Client: The target is the MmcQ protein from Oscillospiraceae: MTVKEQLFAYAADTYGVEPDYPFSTAPTYAVLRHLSNRKWFALVMDVPRVRLGLDGDSRVDILNIKCDPILSGSLRMEKGYFPAYHMNHEGWLTILLDGTVPVEDIIPLLDMSYELTLKMPKKRRKPKEDSGV

The starting antibody Fv, numbered sequentially along its heavy (HC) and light (LC) chains, is: VH: QVQLQQSGPRLVRPSQTLSLTCAISGDSISSGKYAWSWIRQSPSRGLEWLGRTMEALPDANDYAVSVKSRITVNPDTSRNQFTLQLNSVTPEDTALYYCARRLEKRTGLDIWGQGTLVTVSS VL: QSALTQPASVSGSPGQSITISCTGTSSDVELLNYISWYQQHPDKAPKVLLYEVSKRASGVSSRFSGSKSGNTASLTISGLQAEDQADYHCSSDAPIGPSVFGGGTKLTVL

Predicted starting complex, target first:
Amino acid sequence: MTVKEQLFAYAADTYGVEPDYPFSTAPTYAVLRHLSNRKWFALVMDVPRVRLGLDGDSRVDILNIKCDPILSGSLRMEKGYFPAYHMNHEGWLTILLDGTVPVEDIIPLLDMSYELTLKMPKKRRKPKEDSGV
Amino acid sequence: QVQLQQSGPRLVRPSQTLSLTCAISGDSISSGKYAWSWIRQSPSRGLEWLGRTMEALPDANDYAVSVKSRITVNPDTSRNQFTLQLNSVTPEDTALYYCARRLEKRTGLDIWGQGTLVTVSS
Amino acid sequence: QSALTQPASVSGSPGQSITISCTGTSSDVELLNYISWYQQHPDKAPKVLLYEVSKRASGVSSRFSGSKSGNTASLTISGLQAEDQADYHCSSDAPIGPSVFGGGTKLTVL
Repeated sequence: MTVKEQLFAYAADTYGVEPDYPFSTAPTYAVLRHLSNRKWFALVMDVPRVRLGLDGDSRVDILNIKCDPILSGSLRMEKGYFPAYHMNHEGWLTILLDGTVPVEDIIPLLDMSYELTLKMPKKRRKPKEDSGV
Repeated sequence: QVQLQQSGPRLVRPSQTLSLTCAISGDSISSGKYAWSWIRQSPSRGLEWLGRTMEALPDANDYAVSVKSRITVNPDTSRNQFTLQLNSVTPEDTALYYCARRLEKRTGLDIWGQGTLVTVSS
Repeated sequence: QSALTQPASVSGSPGQSITISCTGTSSDVELLNYISWYQQHPDKAPKVLLYEVSKRASGVSSRFSGSKSGNTASLTISGLQAEDQADYHCSSDAPIGPSVFGGGTKLTVL
């Protein structure tokens, strides 16, 4: 099983989530999304290695996940972790899925992304104004 | 019958923040089915995509490199609208600003706002 | 310098066919998988004609067609009409990542 396949199996067993393929123009791009709020917690893409600064002209699977910014900054100093690919934002991280990063190291990061994105759809804030009326 | 209605100032002074609003009618920003973009147009640069927000992909707004240090695009689900904020404007930011919609499963901007001409001048 | 290059202008006579090119860089051939084409008349917002290279938007005449070959996408307008006089823009609207527009092409109908 590829790293991608192992992660999809983990997601099915742990979160009850199957991959979704929402892009007709990129049919291999897979999304793992919450059943409860429809937000995405993982995006799997296949990209040319050269776009990540890697040797070779083949394609490689990558995973984008939401990550604590301090942890993301630390991880990007290690092999197999990159600034979020094609996502121009804070709080997301790219992980190489070619075996460079062991699956056992990826799973806790996938769990973290799942938890960080599990927020309910935003409702009215209720600090002091919820005092009983 | 989806429509995008833009509002905001037409004149902004240099160094200030340009703020524009795009109100959505006939559909819901909270549906998670769409991406919402800001684009601007000037004679010297033509059409220029500025940024995108997707309700389904939290905190993963995407911005053009040329403005990413100064731009924020925010959804406002309670008012069914999204906003553009562009900080520290200069005369180079003078342009006709558009908001537009993209369907999540497709490419292409299928619904556009009417446009707002913003002049940045002393 | 845009990642998508269009000619500044093209012209044609009524009844003719014309083609507008949109050329990407050789380093990202996937850019051309996401090409959309827009028509813009003076003082109007752009209107999508084609998406995904060749798929016509709802209500768009079959006189408008799109294709790609190598590093170039093309918009072809057959049976040219006076109301086709407008600016035409290509863009790459990848599902993830930045979007980019070409420089635009002014079509004159004589």

Consultant: Every structure and outcome here is a computed prediction, unverified by measurement.

Client: HC Glu104 touches target Pro22 and forms a salt bridge with target Arg33. Would E104L likely compromise the antibody's hold?

Consultant: Unlikely; the hold is predicted to tighten. Leucine gives up the bridge but settles against target Phe23 and Trp40, and covering those aromatic rings probably repays the loss. This becomes the baseline.

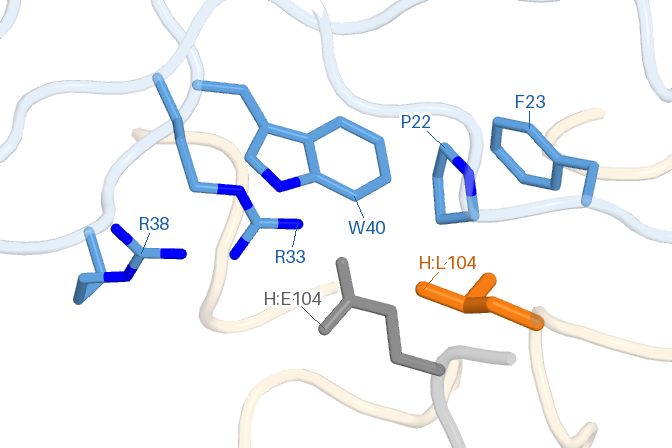
HC E104L, with the old side chain gray, the new one orange, and target Pro22, Phe23, Arg33 and Trp40 blue. The close-ups each come from a single predicted structure, whose polar contacts are dashed; the description keeps to bonds found in a majority of the models.

Client: HC Leu57 rests against target Trp40, Met87 and Trp92, while HC Asp59 makes backbone hydrogen bonds to target Asn88 and Trp92. What's the likely effect of L57I/D59F?

Consultant: A large predicted loss in binding. No reliable pose emerges, so contacts cannot explain it, and neither change can be blamed alone.

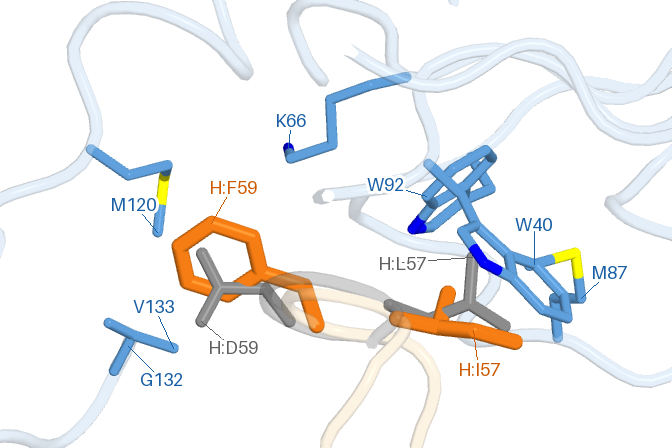
HC L57I/D59F with target Trp40, Lys66, Met87 and Trp92.

Client: HC Leu104 meets target Phe23 and Trp40; LC Tyr34 touches target Thr25 and hydrogen-bonds to target Tyr29. Is binding diminished in the HC L104E/LC Y34F variant?

Consultant: Yes, in the prediction. The pose shifts, with glutamate engaging target Arg33 and Trp40 and phenylalanine touching target Ala26. Losing either leucine's nonpolar contact or tyrosine's hydroxyl could be responsible.

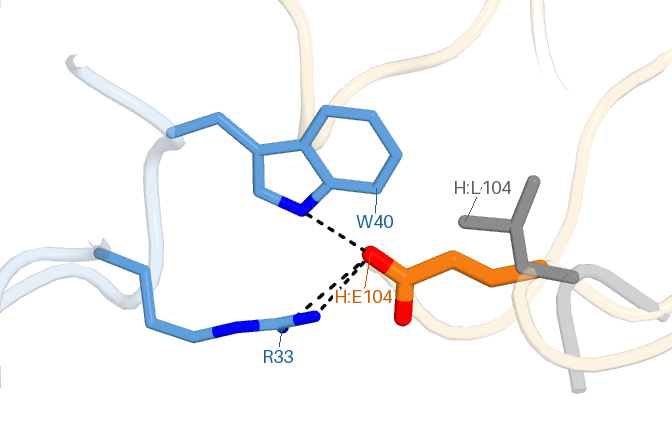
HC L104E near target Arg33 and Trp40, with the old binder laid onto the new pose.

Client: HC Gly32 has no steady contact; LC Leu31 touches target Pro48 and Asp57 and makes a backbone hydrogen bond to target Arg59. Would HC G32D/LC L31D compromise the hold?

Consultant: Unlikely; a firmer hold is expected. HC Asp32 forms a salt bridge with target Arg33, while LC Asp31 has no steady partner here. Pairing that arginine again while keeping HC Leu104 plausibly helps, though the two changes cannot be separated. Both join the baseline.

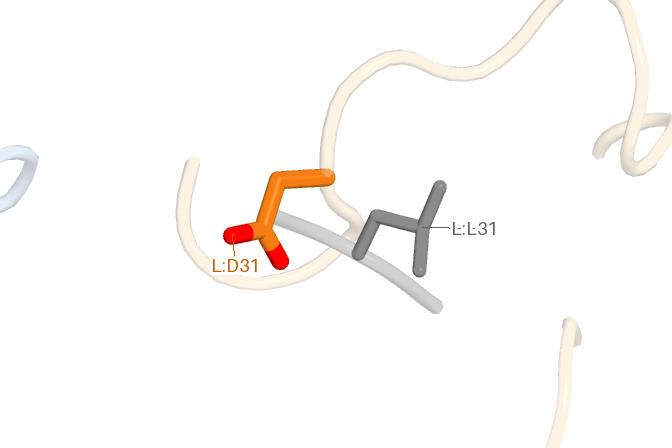
LC L31D, with the old binder laid onto the new pose and no target residue close enough to draw.

Client: HC Lys105 lies against target Ser24 and hydrogen-bonds to it through the backbone. What's the likely effect of K105S?

Consultant: A loss in modelled binding. Serine keeps those backbone bonds and adds one to target Thr25, but no longer lies against target Ser24. Lysine's long side chain may supply useful packing.

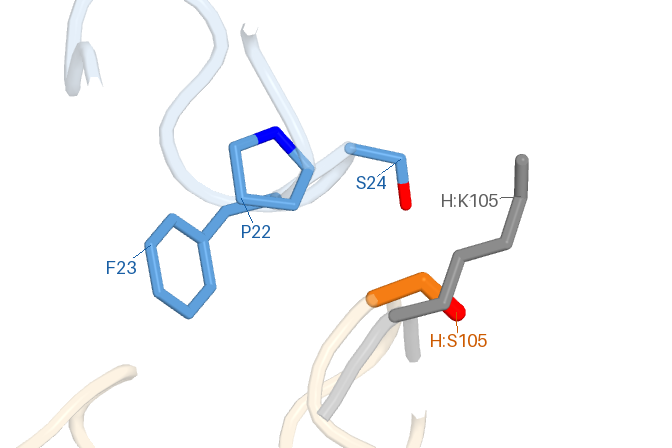
HC K105S with target Pro22, Phe23 and Ser24.

Client: HC Ala60 nestles against target Met87 and Trp92. Is binding diminished in the A60L variant?

Consultant: Yes, predicted binding falls sharply. Leucine retains only target Met87, and neighbouring HC Asn61 loses its backbone bond to target Asn88. The extra bulk probably pushes the two loops apart.

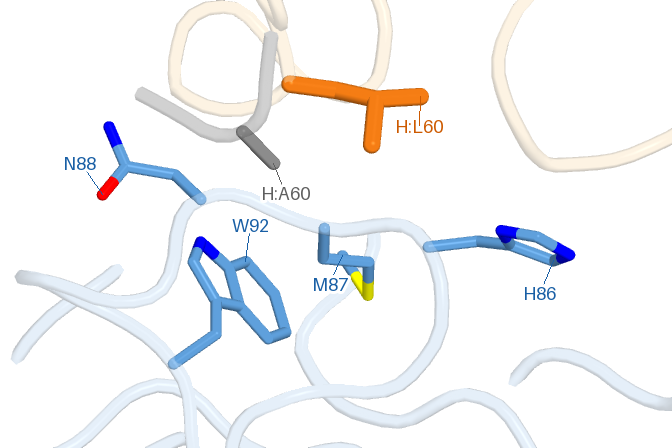
HC A60L with target His86, Met87, Asn88 and Trp92.

Client: Would HC L104Y, replacing the leucine against target Phe23 and Trp40, compromise the hold?

Consultant: Yes, severely, according to the prediction. Tyrosine touches both of the same residues, so the contacts hardly explain the size of the drop. Its rigid ring may fit less comfortably.

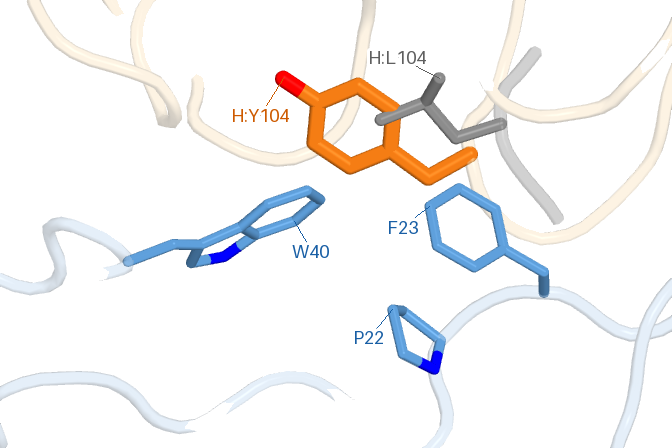
HC L104Y with target Pro22, Phe23 and Trp40.

Client: LC Asn33 only grazes target Thr25. What's the likely effect of N33Q?

Consultant: Binding is expected to weaken. The longer glutamine still just brushes that threonine, and the contacts offer no clear reason.

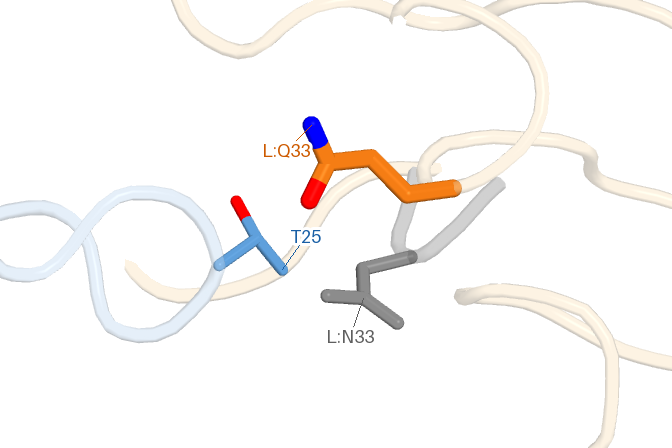
LC N33Q with target Thr25.

Client: Is binding diminished by HC A60K, which replaces the alanine beside target Met87 and Trp92?

Consultant: Yes, greatly, as modelled. Lysine loses both contacts and lands near target Lys39, while nearby HC contacts with target His86 and Asn88 disappear. Charge repulsion probably compounds the problem of size.

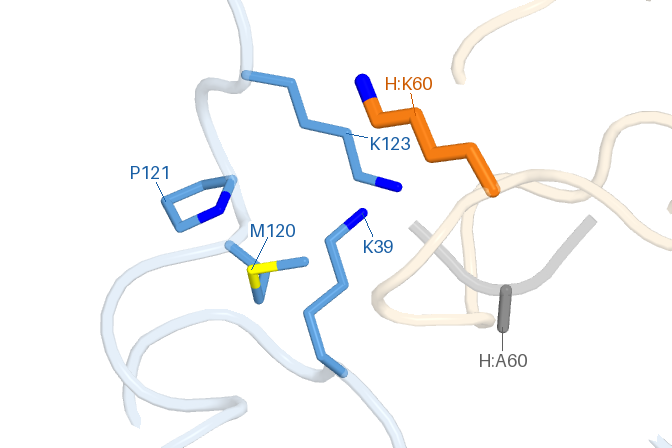
HC A60K near target Lys39, Met120, Pro121 and Lys123, with the old binder laid onto the new pose.

Client: Would HC L104W, putting tryptophan where leucine meets target Phe23 and Trp40, loosen the hold?

Consultant: Yes, a much weaker hold is predicted. The new ring keeps only target Phe23. HC Met54 also loses target Trp40, and HC Lys105 loses a backbone bond to target Ser24, suggesting that the bulk disturbs surrounding contacts.

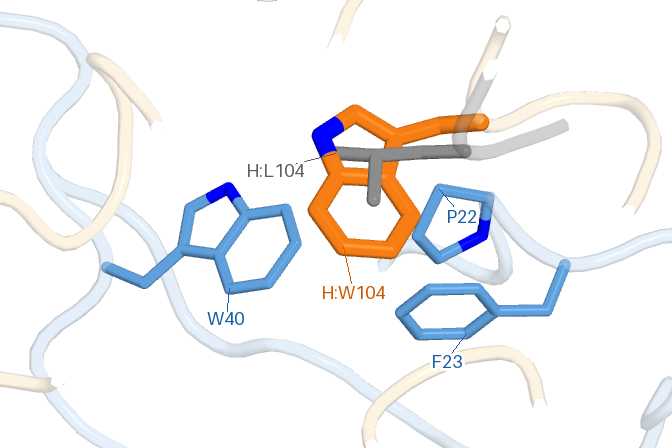
HC L104W with target Pro22, Phe23 and Trp40.

Client: LC Glu30 makes only glancing contact with target Arg59. What's the likely effect of E30L?

Consultant: A predicted loss in binding. Leucine merely skims target Arg51, and LC Glu52 loses its hydrogen bond to target Ser24. An acid probably suits these arginines better, even without a steady salt bridge.

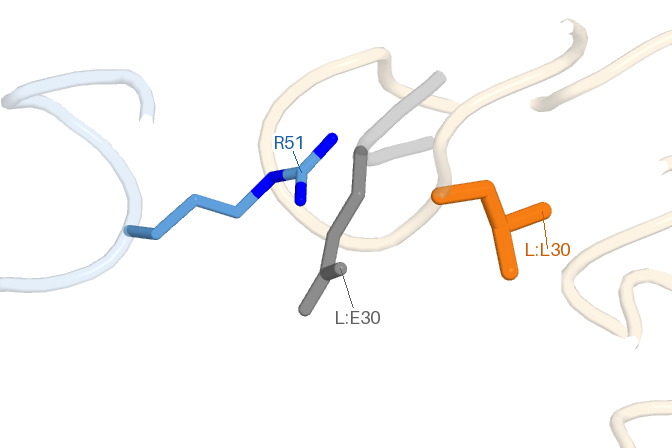
LC E30L near target Arg51, with the old binder laid onto the new pose.

Client: HC Asp59 pairs with target Lys66, and HC Lys105 holds target Ser24. Is binding diminished in the D59W/K105G variant?

Consultant: Yes, computed binding is far weaker. Tryptophan leans on target Lys66 and Pro121 without a salt bridge, and glycine trades the target Ser24 contacts for a backbone bond to target Thr25. Lost charge pairing, a floppier loop or both could be responsible.

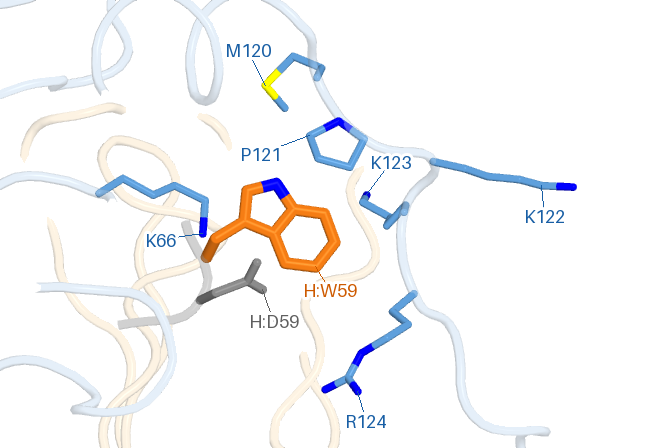
HC D59W with target Lys66, Met120 and Pro121.

Client: HC Leu57 sits among target Trp40, Met87 and Trp92. Would L57F compromise the hold?

Consultant: Yes, it is expected to loosen. Phenylalanine keeps those partners and also reaches target Leu43, but LC contacts with target Ser24 and Tyr29 are lost. Accommodating the ring may cost fit elsewhere.

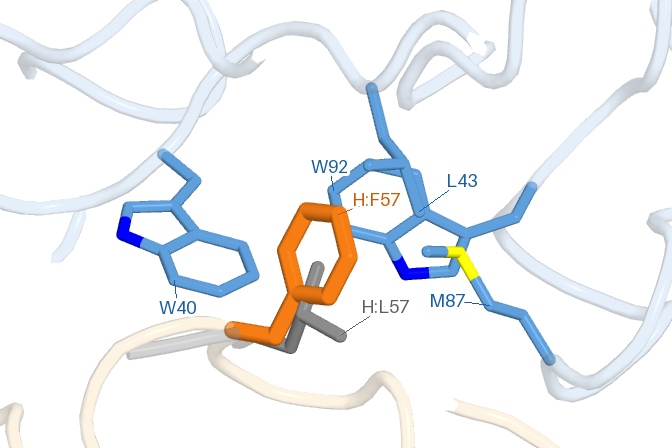
HC L57F with target Trp40, Leu43, Met87 and Trp92.

Client: What's the likely effect of HC A60T, at the alanine touching target Met87 and Trp92?

Consultant: A drop in predicted binding. Threonine keeps only target Trp92, and the backbone bond between HC Asn61 and target Asn88 goes. Even a small branch seems to crowd this spot.

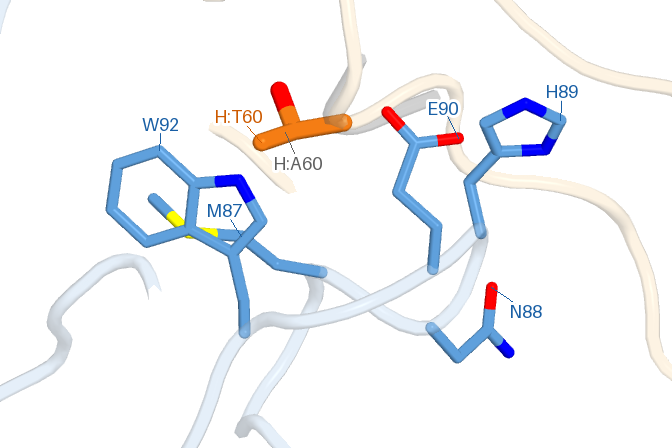
HC A60T with target Met87, Asn88 and Trp92.

Client: Is binding diminished by HC A60S, at that same alanine against target Met87 and Trp92?

Consultant: No, it is predicted to be enhanced. Serine keeps both contacts, HC Asp59 regains a backbone bond to target Trp92, and LC Ile96 reaches target Met87. A small, unbranched residue probably lets the loops sit close together. This change is kept.

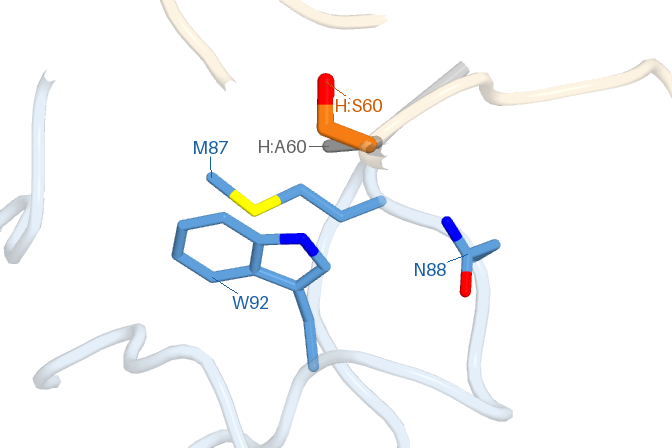
HC A60S with target Met87, Asn88 and Trp92.

Client: Which variant ranks best overall?

Consultant: HC G32D/A60S/E104L with LC L31D, predicted to bind far better than the start: VH: QVQLQQSGPRLVRPSQTLSLTCAISGDSISSDKYAWSWIRQSPSRGLEWLGRTMEALPDSNDYAVSVKSRITVNPDTSRNQFTLQLNSVTPEDTALYYCARRLLKRTGLDIWGQGTLVTVSS VL: QSALTQPASVSGSPGQSITISCTGTSSDVEDLNYISWYQQHPDKAPKVLLYEVSKRASGVSSRFSGSKSGNTASLTISGLQAEDQADYHCSSDAPIGPSVFGGGTKLTVL

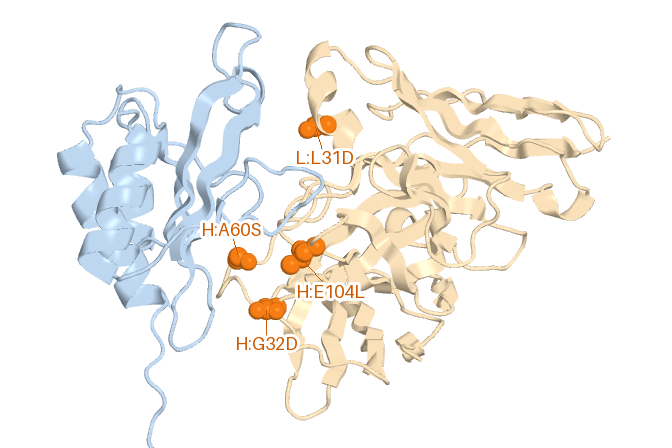
The whole final complex, with the target pale blue, the binder pale orange and side chains that differ from the start as orange spheres.

Client: What does this target want from a binder?

Consultant: The predictions favor medium-sized nonpolar side chains against its aromatic patch: HC Leu104 on target Phe23 and Trp40, and HC Leu57 among target Trp40, Met87 and Trp92. At HC position 60 they favor serine, then alanine, apparently leaving room for backbone bonding to target Asn88.

Around that core, the favored design sets acids against basic residues: HC Asp32 with target Arg33 and Arg38, HC Asp59 with target Lys66, LC Asp28 and Asp31 with target Arg51, and LC Glu30 beside target Arg59. Most of these pairings are not assessed alone. HC Lys105 is favored over serine against target Ser24.

The predictions argue against aromatic rings at HC positions 57 and 104, anything larger than serine at HC position 60, leucine at LC position 30 and glutamine at LC position 33.